# Redesigning a nanobody against a Halovivax PRC-barrel protein

The target was a PRC-barrel domain containing protein from Halovivax, possibly just one domain of it. The binding site consisted mostly of loops, with a short stretch of helix and a little strand.

Target sequence: MCAHYTDDEEGKRVVTSDGDEIGMVKAVRDGQLHVDPDPGMTDSIKATLGWGDADEGTYALDEDHVESVTDDEIHLSRM

Starting binder, a 122-residue nanobody: QVQLVETGGGLVQAGGSLRLSCAASGNVFRIDDMGWYRQAPGKQRELVAAITDEGITEYADSVQGRFTISRDNAKNAVYLQMNSLTPEDTAVYFCNALKYLRHFSDLAFVYWGQGTQVTVSS

Every structure and every effect on binding described here came from computation, not from experiment. Residues are numbered sequentially along each chain, without an antibody numbering scheme.

The nanobody initially engaged the target mainly through CDR3, its third binding loop, where all the substitutions below lay. This loop met the target's acidic D18, D20 and D38, the loop around G40, and hydrophobic I22, M41 and I45. Each design was made from, and compared with, the best one so far, called the parent sequence.

1. The binder was changed by F109G, and what followed was a large loss of predicted binding. F109 had rested against the target's I22, D38, G40, M41 and I45. With glycine, no reliable bound arrangement emerged, probably because this partly hydrophobic patch needed a side chain to cover it.

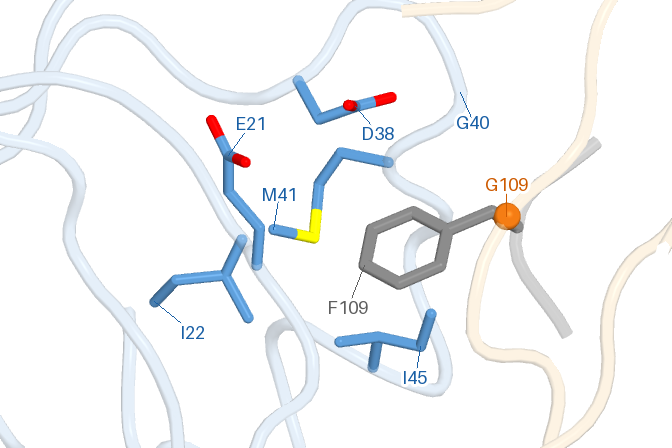
F109G laid onto the parent's pose, with the old side chain gray, the new residue orange and target residues, including I22, M41 and I45, blue. Throughout, dashed lines are the polar contacts of just the one model drawn; the text follows the consensus of the predictions, so the two can differ.

2. Set against the parent sequence, the Y111R design was predicted to bind far more weakly. Y111 had hydrogen-bonded to the target's D38 and lain against G40. Arginine can pair with aspartate, yet this design could not be placed confidently, suggesting that charge was no replacement for the ring.

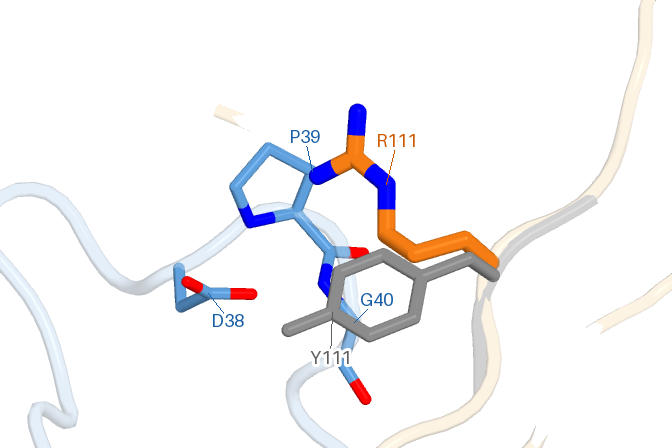
Y111R laid onto the parent's pose beside target D38, P39 and G40.

3. Swapped into the parent sequence, F109L greatly boosted predicted binding and was carried forward. Leucine touched only the target's G40 and I45. Elsewhere, binder H103 gained hydrogen bonds to target R78 and M79, while binder R102 and L107 let go of target D20 and T48, respectively. A smaller hydrophobic side chain may have let the loop settle differently.

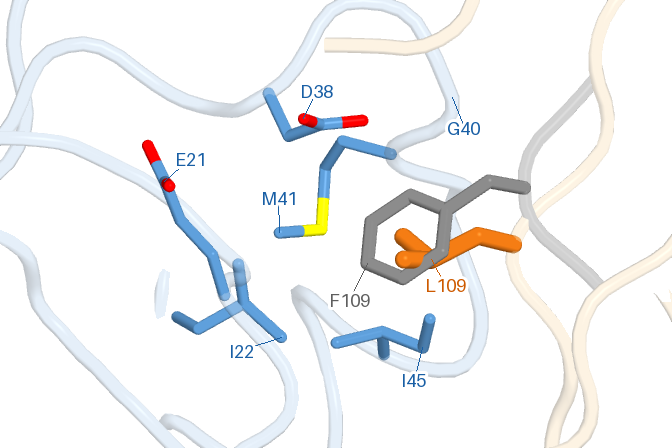
F109L near target I22, G40, M41 and I45.

4. The design with L101G and F104E was computed to have much lower affinity. Binder L101 had touched target T16, D20 and I45, while F104 had covered T16, I45, T48, L49, L76 and M79. No dependable complex remained. Removing leucine's packing or putting a charge on a largely hydrophobic surface could each explain this.

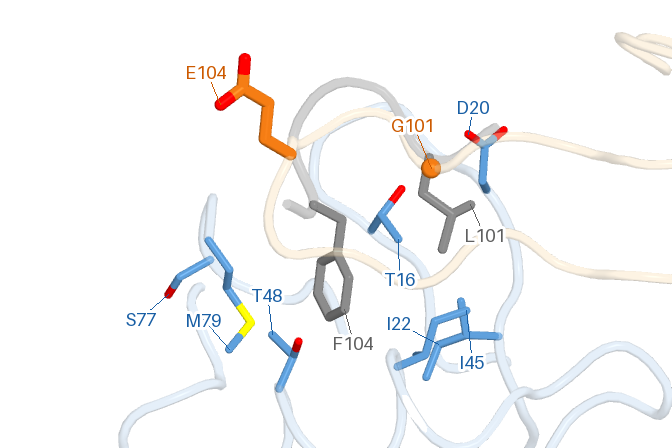
L101G and F104E laid onto the parent's pose near target T16, I45 and M79.

5. With Y111W, predicted affinity diminished. Tryptophan kept the hydrogen bond to target D38 and the contacts with P39 and G40, but no longer packed against D38, and binder F104 lost target L76. The larger ring apparently fitted less well.

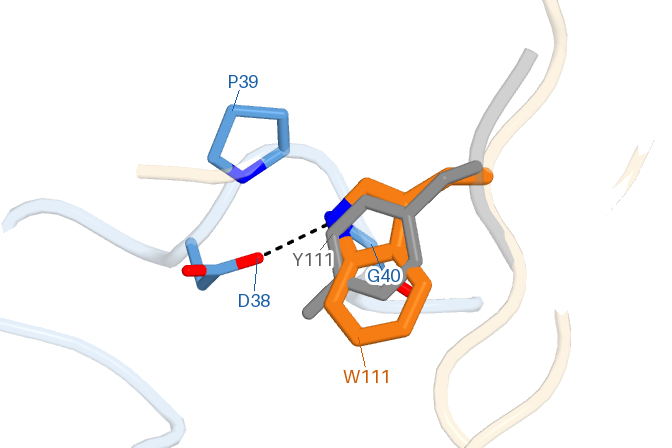
Y111W beside target D38, P39 and G40.

6. The binder received L101K and R102S, and predicted binding was badly impaired. L101 had lain against target T16, D20 and I45, whereas R102 had only grazed D18. The design found no convincing position. A charge in place of leucine was a plausible cause, though the substitutions were not separated.

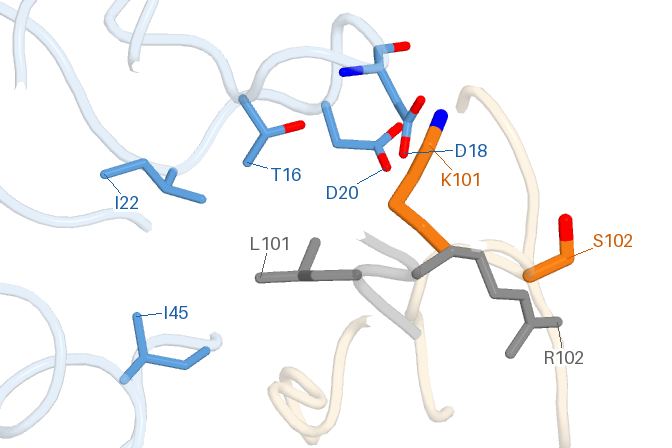
L101K and R102S laid onto the parent's pose near target D18, D20 and I45.

7. Compared with the parent sequence, the design with F104G and L109F was expected to bind more weakly. Glycine gave up F104's broad contact, while the restored F109 regained target I22, D38 and M41. Binder H103 lost hydrogen bonds to target D18 and R78, although others formed along the loop. Since L109F undid an earlier gain, the loss could not be pinned on F104G.

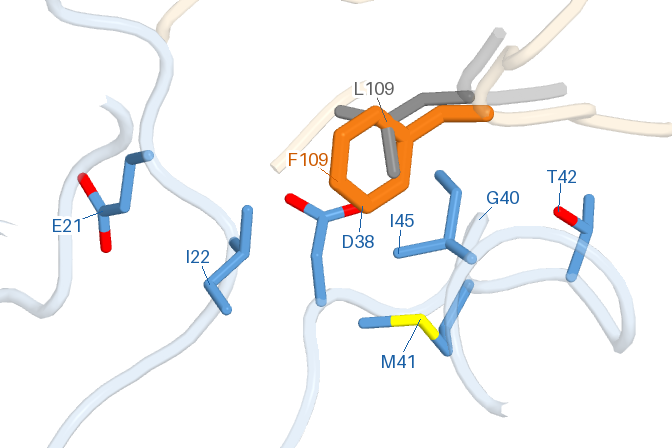
L109F near target I22, D38, M41 and I45.

8. Introduced into the parent sequence, A108P improved modelled binding and was kept. Alanine had only brushed target T42 and I45, and proline brushed these and G40. Binder H103 traded hydrogen bonds with target D18 and R78 for ones with S17, and binder L101 lost target I45. Proline restricts the backbone, so it may have helped by shaping the loop.

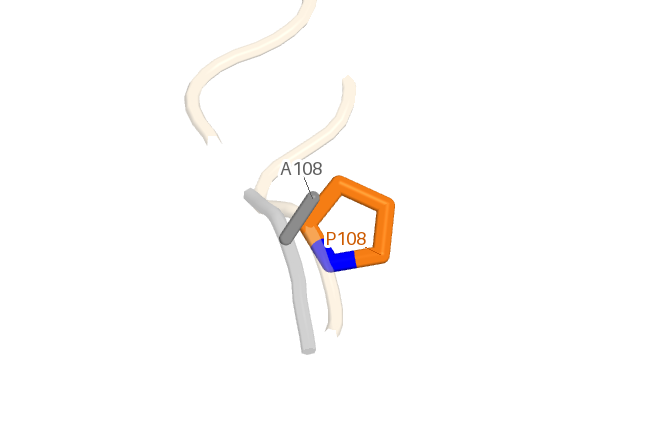
A108P in close-up.

9. The L101F design was predicted to have sharply lower affinity. Leucine had been touching target D20, and with phenylalanine the binding position became uncertain. The rigid ring may have been too bulky.

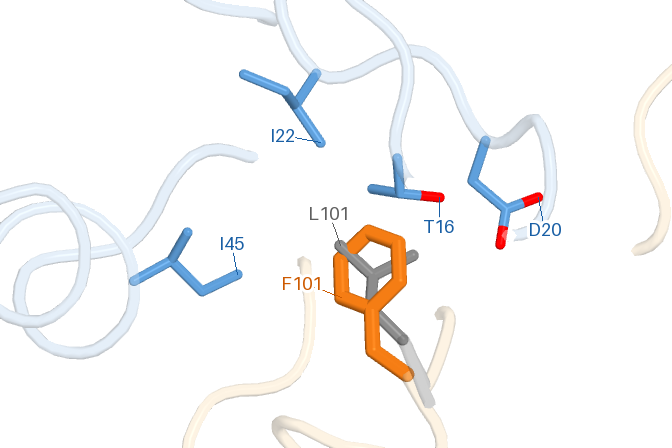
L101F laid onto the parent's pose near target D20, I22 and I45.

10. With Y111K, computed affinity fell far below that of the parent sequence. Tyrosine had hydrogen-bonded to target D38 and covered D38, P39 and G40. Lysine, like arginine, gave no reliable complex, again suggesting that a flexible, positive side chain could not do the ring's job.

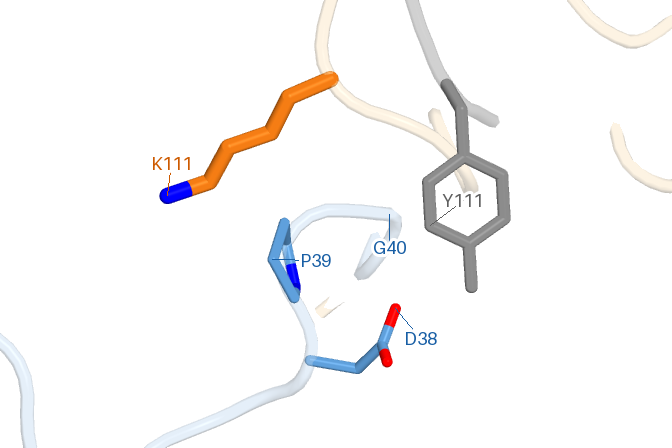
Y111K laid onto the parent's pose beside target D38, P39 and G40.

11. The binder was changed by L109H and V110S, and a steep drop in predicted binding followed. L109 had contacted target G40 and M41, while V110 had touched T42 and shared a backbone hydrogen bond with G40. The design could not be positioned with confidence. Both substitutions added polarity, and either may have unsettled this stretch.

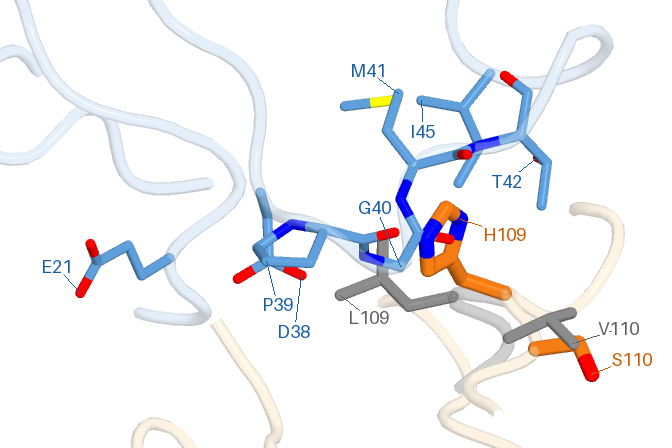
L109H and V110S laid onto the parent's pose near target G40, M41 and T42.

12. Next to the parent sequence, the L101V design was modelled as a far weaker binder. Leucine had reached target D20, but valine yielded no trustworthy arrangement. Valine is shorter and branches closer to the backbone, so shape seemed to matter here beyond hydrophobicity.

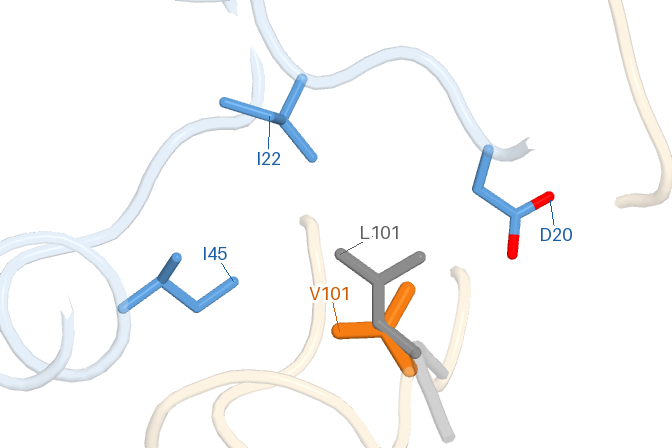
L101V laid onto the parent's pose near target D20, I22 and I45.

13. Swapped in together, H103L and L107T severely impaired predicted binding. L103 lay against target T16, L76, R78 and M79, but the position lost its hydrogen bonds to S17, D18 and S77. T107 kept target I45 and lost S44. Either set of losses could have contributed.

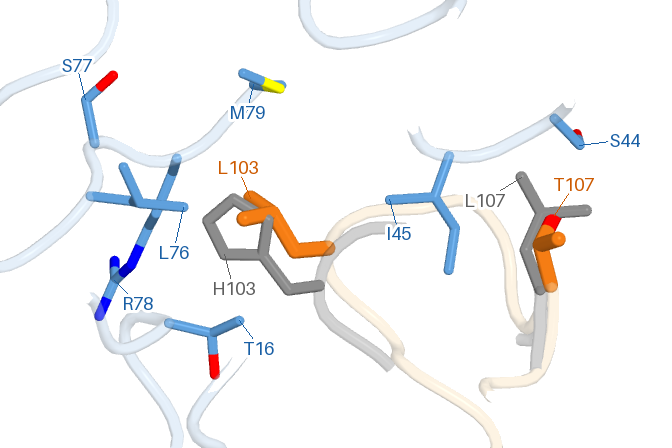
H103L and L107T near target T16, S44, I45 and M79.

14. The design with L107H and L109R had much lower expected affinity. Binder L107 had rested on target S44 and I45, and L109 on G40 and M41. No clear binding mode remained, perhaps because polar or charged groups suited these surfaces poorly.

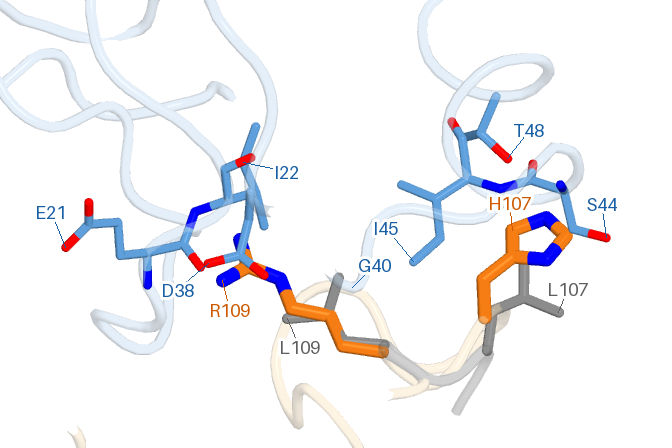
L107H and L109R laid onto the parent's pose near target G40, S44 and I45.

15. With P108N, predicted affinity was greatly diminished. Asparagine skimmed target G40, T42 and I45 just as proline had, and binder L101 even regained I45. The contacts did not explain the result, though it fitted the idea that proline's rigidity mattered.

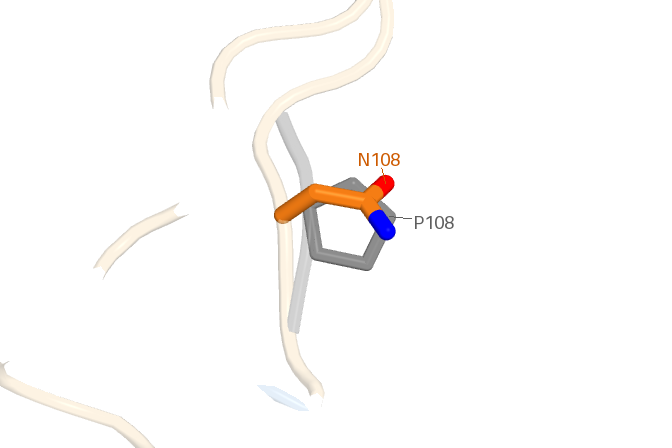
P108N in close-up.

16. The binder received Y111F, and computed binding suffered heavily. Phenylalanine kept the ring but lacked the hydroxyl that had bonded to target D38, and no dependable complex emerged. Taken together, the substitutions here suggested a need for both an aromatic ring and a hydrogen-bond donor.

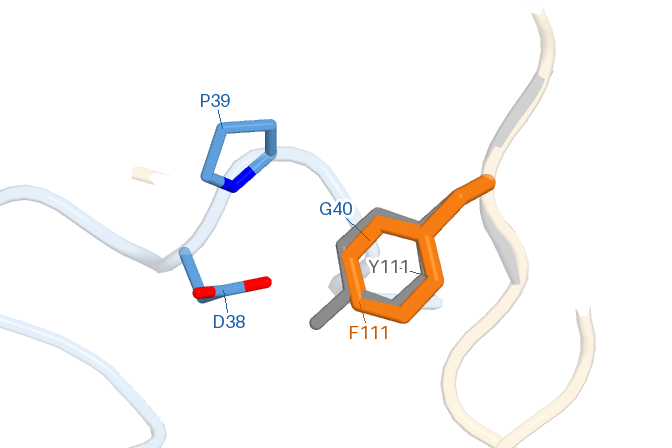
Y111F laid onto the parent's pose beside target D38, P39 and G40.

17. Against the parent sequence, the design with H103G and F104L was predicted to bind more tightly, and both substitutions were kept. G103 lost the bonds to target S17 and S77, but its backbone held D18 and gained M79. Position 104 moved from target I45, T48 and L49 to T16 and M79. Binder R102 and S105 formed hydrogen bonds to target R78 and M79, respectively, and binder L101 regained target I45. The smaller residues may have let the loop approach the target's C-terminus, though neither could be credited alone.

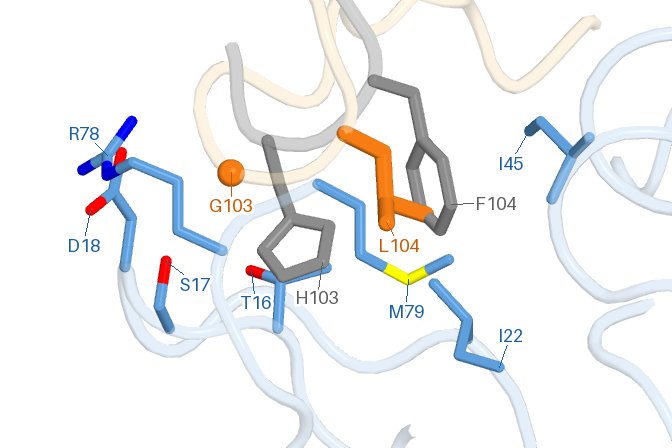
H103G and F104L near target T16, D18, R78 and M79.

The best design overall came from step 17. It carried H103G, F104L, A108P and F109L, had a confidently modelled interface, and was predicted to bind far better than the starting nanobody.

Final sequence: QVQLVETGGGLVQAGGSLRLSCAASGNVFRIDDMGWYRQAPGKQRELVAAITDEGITEYADSVQGRFTISRDNAKNAVYLQMNSLTPEDTAVYFCNALKYLRGLSDLPLVYWGQGTQVTVSS

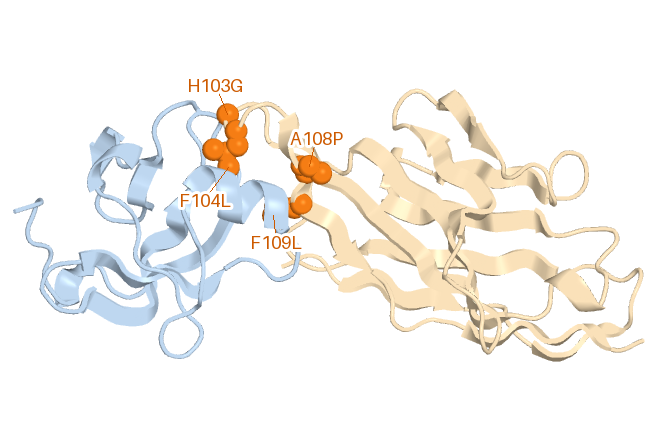
The final complex, with the target pale blue, the binder pale orange and side chains that differ from the start as orange spheres.

For this target, the predictions favored a CDR3 that combined medium-sized hydrophobic side chains with backbone hydrogen bonds. Leucine was preferred at binder position 101, against target T16, D20, I22 and I45, and at 109, against D38, G40, M41 and I45. Tyrosine was preferred at 111, where it covered target P39 and G40 and bonded to D38, and proline was preferred at 108.

Binder G103 and L104 were favored as a pair near target M79. Binder L107 and V110 covered the target's helix and T42, although neither was changed alone, and binder K99 formed a salt bridge with target D20 whose contribution went untested.

The predictions argued against phenylalanine or valine at 101, asparagine at 108, glycine at 109, and combinations that put polar residues in place of the hydrophobic ones. They also disfavored every replacement tried for Y111, even positive charges beside the acidic D38.